# Redesigning a minibinder for an MPN domain-containing protein

Target, an MPN domain-containing protein from Bacillota: MIIKLKDELYQKLLNHTQAEFPNEACGLVAGVITDDEIEVKEVYTMTNLDASAEHFTMDPKEQFAVVKEVRNKGYDLIGNYHSHPFTPSRPSEEDKRLAYDEDAIYFILSLKDEDPVLKAFSIKEQKDVTQVEIELI

Starting binder, 93 residues: MKEERFNMMILSMLLQLVIKLGEAVEAKASDDEKDEYLDLVRGFVPELDFPEEDKELLFELIEEVRENKDFDGVKKLIRAVKFLMKRERKKRR

Folding the sequences together gives this model.
Amino acid sequence: MIIKLKDELYQKLLNHTQAEFPNEACGLVAGVITDDEIEVKEVYTMTNLDASAEHFTMDPKEQFAVVKEVRNKGYDLIGNYHSHPFTPSRPSEEDKRLAYDEDAIYFILSLKDEDPVLKAFSIKEQKDVTQVEIELI
Amino acid sequence: MKEERFNMMILSMLLQLVIKLGEAVEAKASDDEKDEYLDLVRGFVPELDFPEEDKELLFELIEEVRENKDFDGVKKLIRAVKFLMKRERKKRR
Repeated sequence: MIIKLKDELYQKLLNHTQAEFPNEACGLVAGVITDDEIEVKEVYTMTNLDASAEHFTMDPKEQFAVVKEVRNKGYDLIGNYHSHPFTPSRPSEEDKRLAYDEDAIYFILSLKDEDPVLKAFSIKEQKDVTQVEIELI
Repeated sequence: MKEERFNMMILSMLLQLVIKLGEAVEAKASDDEKDEYLDLVRGFVPELDFPEEDKELLFELIEEVRENKDFDGVKKLIRAVKFLMKRERKKRR
């Protein structure tokens, strides 16, 4: 399984996370899922209701609108992203506890270091983390 | 297959939202705040590709919480959403 992510969509995600710093940014990711490949087609930036550097809650009204739009476009809902302003790109214990959808891909962008680091994860049983490769294209 | 993926995503969003409702009930938030959560939960139900009787059960549980605004009703709603999630997972396995 490999994730194909165009630079323009990566930049959209990055720009959002930098604009929200030092708070966590969050959003939804949509595209096309096949057996061997996930192609990201859209990044939906969202409001973090927590206004926090350590927690995020996506605005439910925005989530509702995105679900309807993704269905109308014929895309799959791939998963979500959030940023770690001060910690590495890996799921925290809370991130794992909140991973109710085992088929979702969880993208985490770290701004801890000067160079941003984006990683993607599959989380099973709210504890078993597997990194999924991202290919920037 | 695609609809099953949407069902699971919507149910996950519903579960998170109902958990937030439970926190609002325990914090003794205003009725207006609790009703706003309930309106959002109700809005997601039609997006599920489920038999009408499953949607009717969710609507009944949502109205029970709206009338009583107690944690017992929220727990019933959480259990219902989790049951539907478990059923959806079995379809995909």

Binder helix 1 lies across a hydrophobic target surface formed by Leu28, Val67, Val70 and Leu77. Helix 2 meets the target helix carrying Pro60, Lys61, Phe64 and Arg71, while helices 1 and 4 share the target loop bearing Tyr100, Asp101 and Asp103.

All structures and binding outcomes here are computed, not measured. Each design changes the best binder so far, called the incumbent.

## Design 1

Given M9K and Y37L, the binder is predicted to bind the target about as well as before. Lys9 keeps methionine's contact with target Leu77, adding a hydrogen bond to that residue's backbone and a salt bridge to Asp101. Binder position 37 makes no lasting contact either way. The new bonds bring no net gain, and the starting binder remains the incumbent.

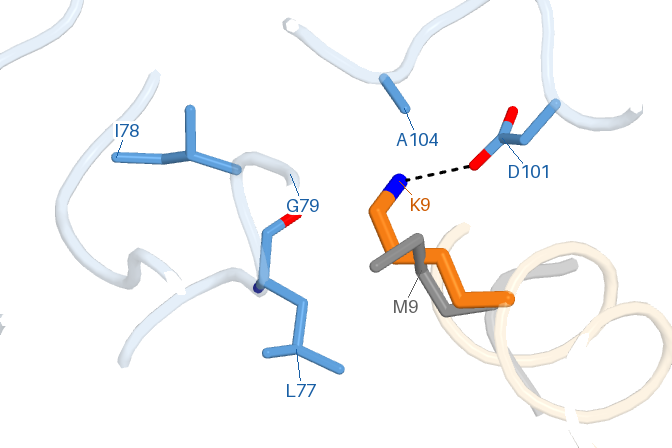
M9K beside target Leu77, Ile78 and Asp101, with the old side chain gray, the new one orange and target residues blue. These views use one predicted model apiece and draw its polar contacts as dashes; the discussion ignores those that don't recur across predictions.

## Design 2

For this binder, F6E, M9K and Q16F together are predicted to hinder binding. Glu6 trades the ring's packing against target Val70, Arg71 and Leu77 for a salt bridge to Arg71, while binder Glu3 loses its own bridge there. Lys9 again reaches target Asp101, and Phe16 meets target Thr57 instead of Tyr100. Lost hydrophobic packing may contribute, but no change is isolated.

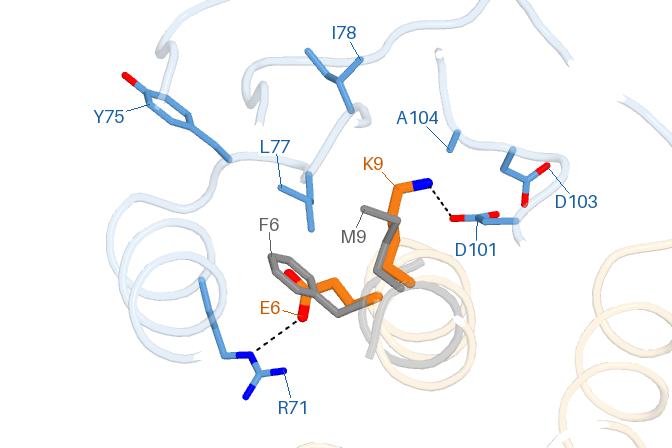
M9K and F6E with target Arg71, Leu77 and Asp101.

## Design 3

Predicted binding after K2M, M9K, Q16F and E47L is better than the incumbent's. Lys9 lies along target Leu77, Ile78 and Ala104 and bonds to Asp101 and the Leu77 backbone, a setting suited to a long chain with a charged tip. Phe16 leaves target Tyr100 for Thr57 and Leu98. Leu47 gives up a salt bridge to target Arg71 but stays on Phe64, and Met2 drops a hydrogen bond to target Gly74.

Design 2 shares M9K and Q16F, so the difference lies in keeping Phe6, adding K2M and E47L, or both. All four changes carry forward.

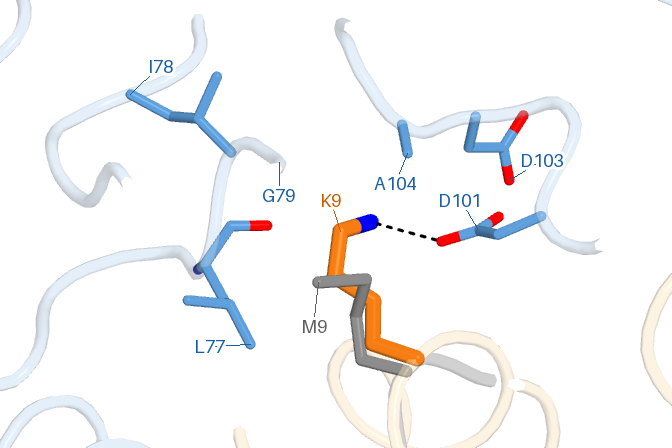
M9K among target Leu77, Ile78, Asp101 and Ala104.

## Design 4

Should M2K, I19H, F44M and L47R be made, recognition of the target is expected to deteriorate. His19 gains a hydrogen bond to target Tyr100, but Met44 leaves target Gln63 and Phe64 for Pro60, and Arg47 loses the backbone hydrogen bond to target Arg71. The binder shifts, perhaps because a ring is gone and like charges now sit close together.

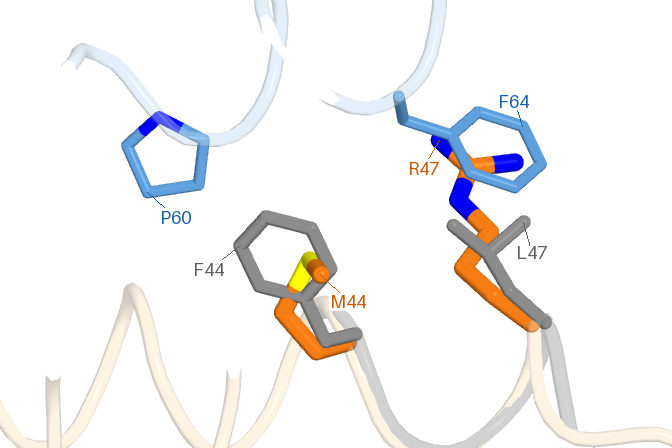
L47R and F44M near target Pro60 and Phe64, with the old binder overlaid on the new pose.

## Design 5

Swapping in E3H and R89G leaves a weaker predicted binder. His3 only grazes target Arg71, where glutamate forms a salt bridge, and Gly89 loses arginine's hydrogen bond to the target Tyr100 backbone. Either loss could matter, and glycine may also loosen helix 4.

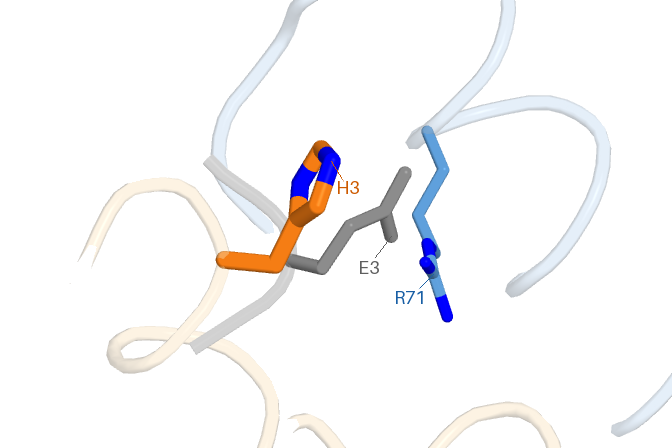
E3H next to target Arg71.

## Design 6

Given S12V, L17A and E23R, the binder is expected to bind the target better. Val12 rests against target Tyr100, which serine only brushes, and binder Phe16 now meets that ring too. Ala17 loses leucine's contact with target Pro60, and position 23 has no steady partner before or after. Nonpolar cover for the tyrosine is a plausible source of the gain. All three changes enter the incumbent.

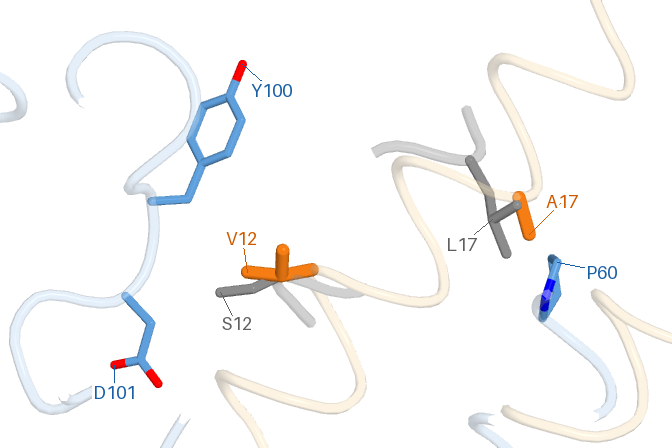
S12V and L17A with target Pro60, Tyr100 and Asp101.

## Design 7

The combination of L15M, L40F and R89K hinders modelled binding. Met15 loses leucine's contact with target Tyr100, and Lys89, like the arginine before it, only skims that loop. Phe40 covers target Pro60 as well as Lys61, but binder Glu36 loses its salt bridge to that lysine. The extra packing apparently does not repay the losses.

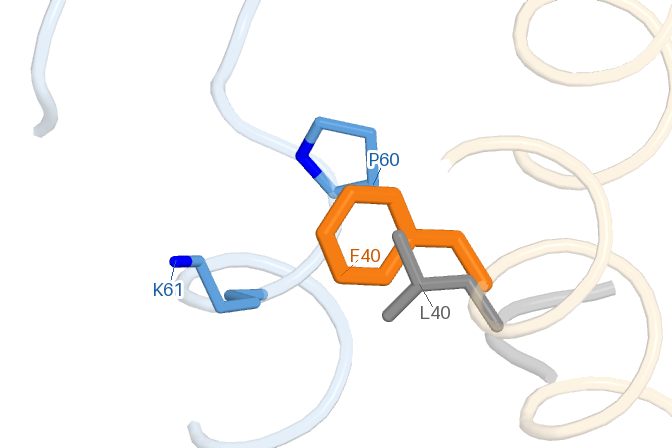
L40F against target Pro60 and Lys61.

## Design 8

Computed binding after F6E and K90E is on par with the incumbent's. Glu6 exchanges packing on target Val70, Arg71, Asp76 and Leu77 for a salt bridge to Arg71, which may compensate here. Binder position 90 stays out of contact. Neither change is kept.

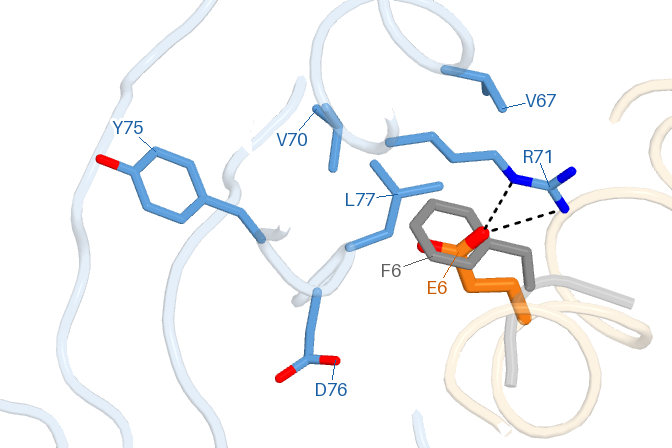
F6E facing target Val70, Arg71, Asp76 and Leu77.

## Design 9

Should F6E and L40I be made, predicted recognition continues essentially unaltered. Glu6 again bridges to target Arg71, this time retaining contact with Leu77. Ile40 adds target Pro60 to leucine's contact with Lys61, while binder Lys9 loses its hydrogen bond to the target backbone. Gains and losses may cancel, and the incumbent stands.

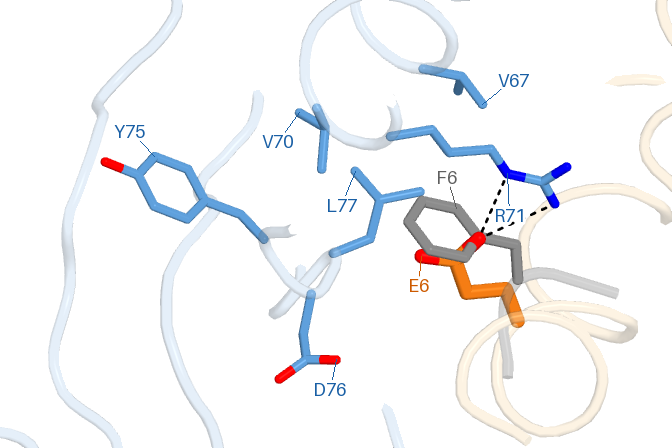
F6E with target Val67, Arg71 and Leu77.

## Design 10

Swapping in F6A, M8Q and L40T is expected to weaken binding. Ala6 hardly reaches target Arg71, offering neither phenylalanine's surface nor glutamate's charge. Gln8 loosens methionine's contact with target Asp101. Thr40 touches both target Pro60 and Lys61, so the contacts point more toward helix 1 as the cause.

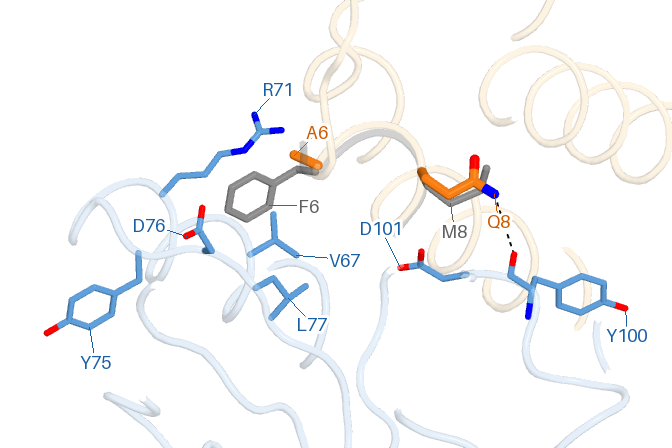
F6A and M8Q with target Arg71, Leu77, Tyr100 and Asp101.

## Design 11

Given M8Q, K9E and F16T, the binder is predicted to bind far worse. The complex cannot be modelled reliably, so the new contacts are unknown. In the incumbent, Met8 and Lys9 engage target Asp101, and Phe16 covers target Leu98 and Tyr100. Repulsion between Glu9 and the aspartate, and loss of the ring, are both reasonable suspects.

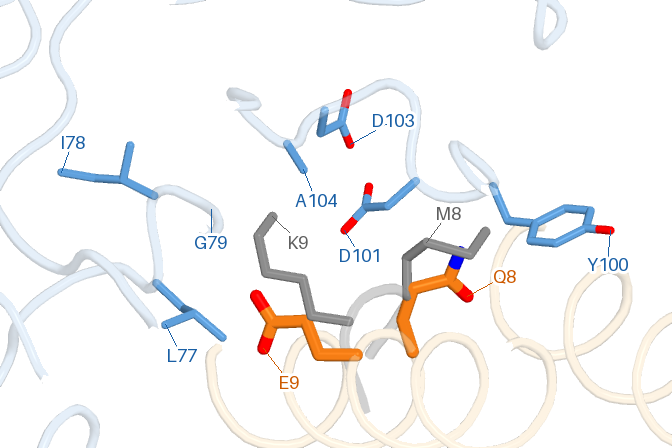
K9E and M8Q with target Leu77, Tyr100 and Asp101.

## Design 12

For this binder, Y37L, L40I and K75Q help predicted binding. Ile40 extends from target Lys61 onto Pro60, Leu37 comes just within reach of that proline, and binder Ala17 settles against it. Binder position 75 remains off the interface. A closer fit around the proline may explain the gain, although Y37L and L40I each appear in an earlier neutral design. All three changes carry forward.

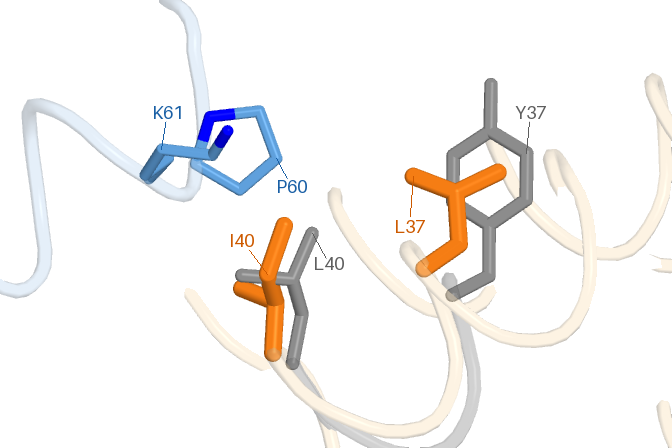
L40I and Y37L around target Pro60 and Lys61.

## Design 13

Modelled binding after M2I, M8F, K82A and R93H is far worse than the incumbent's. Ile2 still touches target Gly74, and Phe8 adds target Tyr100 to its Asp101 contact. Ala82 loses only a glancing contact, His93 has no partner, and binder Leu47 stops packing against target Arg71. These modest differences do not explain so large a drop.

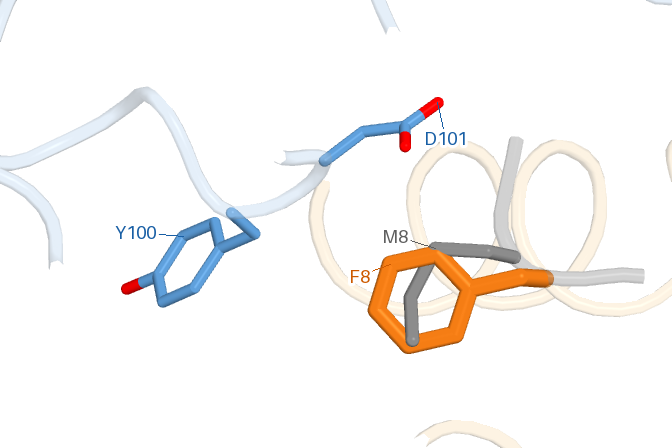
M8F beside target Tyr100 and Asp101.

## Design 14

Should F6D, F16Y, G43F and R93H be made, recognition is expected to deteriorate sharply. Asp6 bridges to target Arg71 but abandons Val70 and Leu77. Tyr16 replaces packing on target Leu98 with a hydrogen bond to its backbone, and Phe43 gains a firmer contact with target Phe64. Polar groups at two hydrophobic contacts may be costly, though the changes cannot be separated.

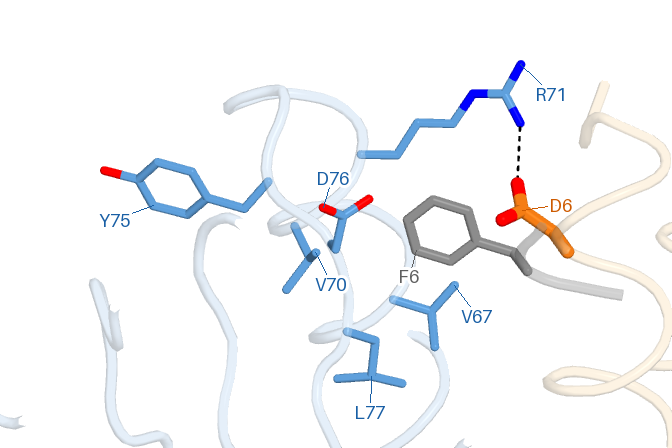
F6D facing target Val70, Arg71 and Leu77.

## Design 15

Swapping in K76R, K82L and R92T leaves an about equally good predicted binder. Thr92 loses the salt bridge to target Asp103, Leu82 loses a faint contact with target Tyr100, and position 76 has no partner either way. That bridge seems dispensable here. The incumbent stays.

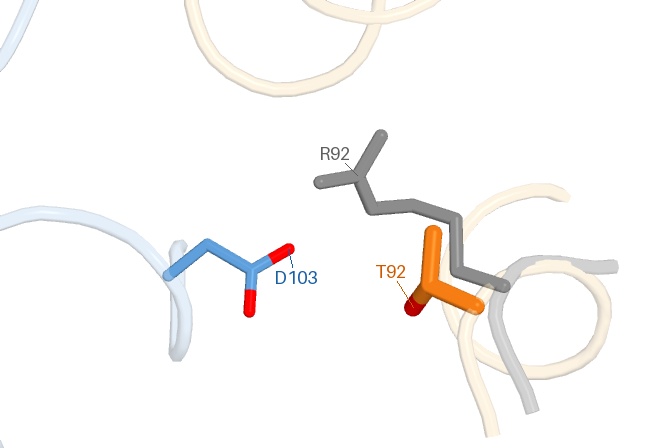
R92T near target Asp103.

## Design 16

Given K20L and A24M, the binder is predicted to bind the target better. Leu20 keeps lysine's contact with target Pro60 but not Leu49, and position 24 makes no steady contact. The gain may be indirect: binder Arg23 now forms a salt bridge to target Asp50 and a hydrogen bond to Thr57, while binder Leu37 closes onto the proline. Both changes join the incumbent.

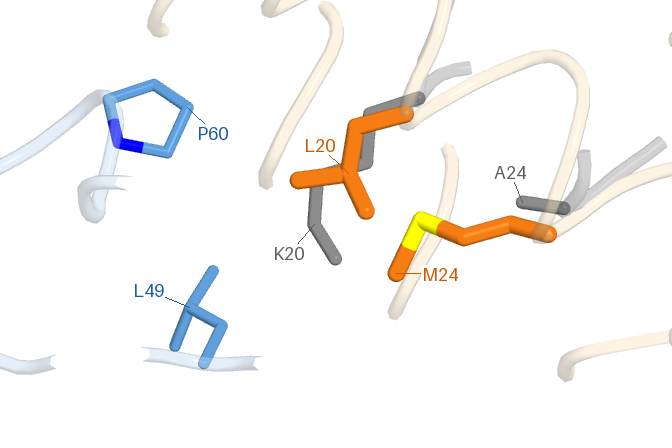
K20L and A24M with target Leu49 and Pro60.

## Design 17

Together, I10P, I40V and L47F greatly hinder computed binding. Val40 adds target Phe64, and Phe47 spreads onto target Val67 and Lys68. However, Pro10 loses isoleucine's hold on that valine, and binder Glu3 and Arg5 lose their salt bridges to target Arg71 and Asp76. Proline lacks the backbone hydrogen a helix relies on, so it probably distorts helix 1.

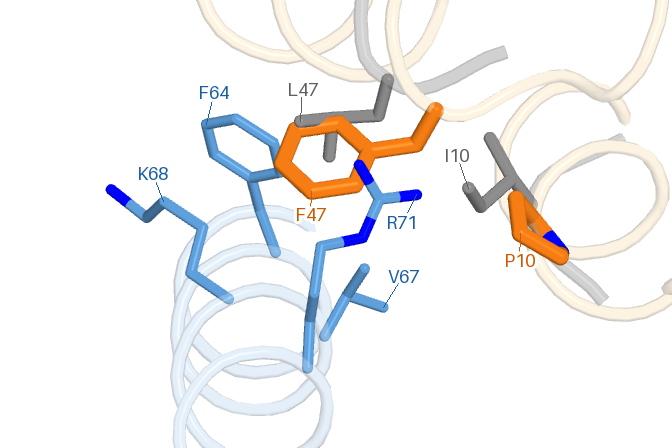
L47F and I10P with target Phe64, Val67, Lys68 and Arg71.

## Design 18

Predicted binding after M13S, I40V, F44Y and L47E is far below the incumbent's. Ser13 loses methionine's contacts with target Leu28, Gln63 and Val67. The binder repositions, with Val40 moving to target Phe64, Tyr44 leaving that ring for target Arg71, and Glu47 bridging to the same arginine. Removing nonpolar bulk from the centre plausibly unseats the interface.

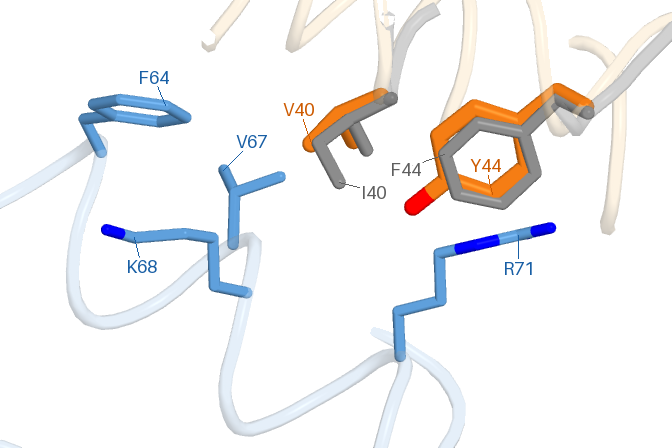
F44Y and I40V near target Phe64 and Arg71, with the old binder overlaid on the new pose.

## Design 19

Should F6E and K34L be made, modelled recognition deteriorates severely. Glu6 loses the ring's packing and, unlike in designs 8 and 9, forms no salt bridge in return. Binder Glu3 also loses its bridge to target Arg71, and binder Met13 its contact with target Leu28. Position 34 is off the interface, but an indirect effect of K34L cannot be excluded.

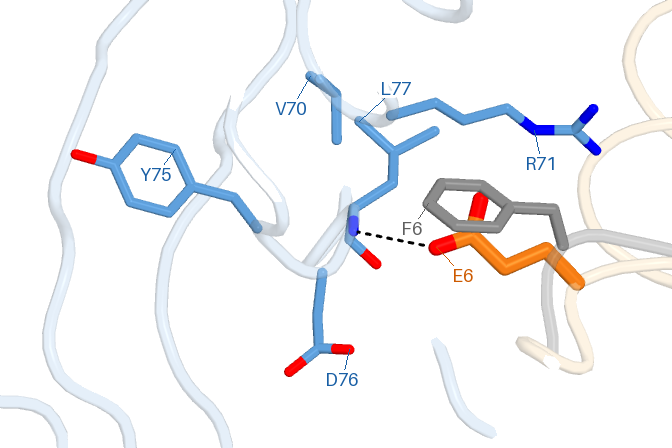
F6E with target Val70, Arg71 and Leu77.

## What this target wants from a binder

The best binder is design 16, predicted to bind far better than the start: MMEERFNMKILVMLLFAVILLGRMVEAKASDDEKDELLDIVRGFVPLLDFPEEDKELLFELIEEVRENKDFDGVQKLIRAVKFLMKRERKKRR

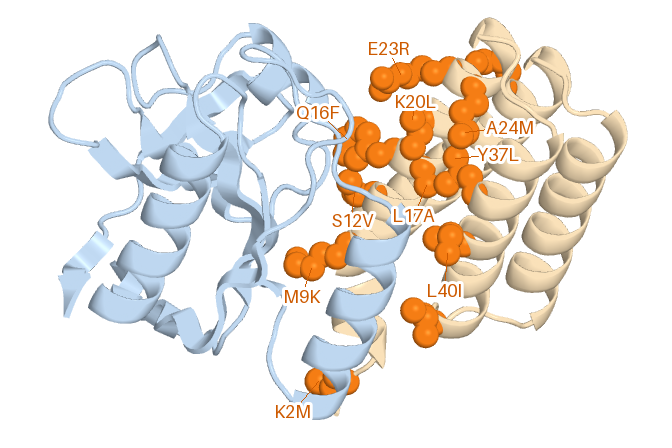
The final complex, with the target pale blue, the binder pale orange and side chains that differ from the start as orange spheres.

The predictions favor an unbroken helix 1 with a nonpolar face: Phe6 on target Val70, Arg71 and Leu77, Ile10 on target Val67, and the long Met13 reaching target Leu28. Binder Val12, Leu15 and Phe16 surround target Tyr100. Aliphatic side chains at binder positions 17, 20, 37 and 40 enclose target Pro60, while binder Phe44 and Leu47 cover target Phe64.

Around this core, the favored designs carry complementary charges: binder Glu3, Arg5, Lys9 and Arg23 pair with target Arg71, Asp76, Asp101 and Asp50, respectively.

The predictions disfavor designs with proline at binder position 10, an acid at 9, small polar residues at 13 or 16, or joint replacement of Phe44 and Leu47. Glutamate at 6 is tolerated only in some backgrounds, so phenylalanine is the safer choice. Because every design combines changes, these preferences remain inferences, and an added contact alone does not ensure better predicted binding.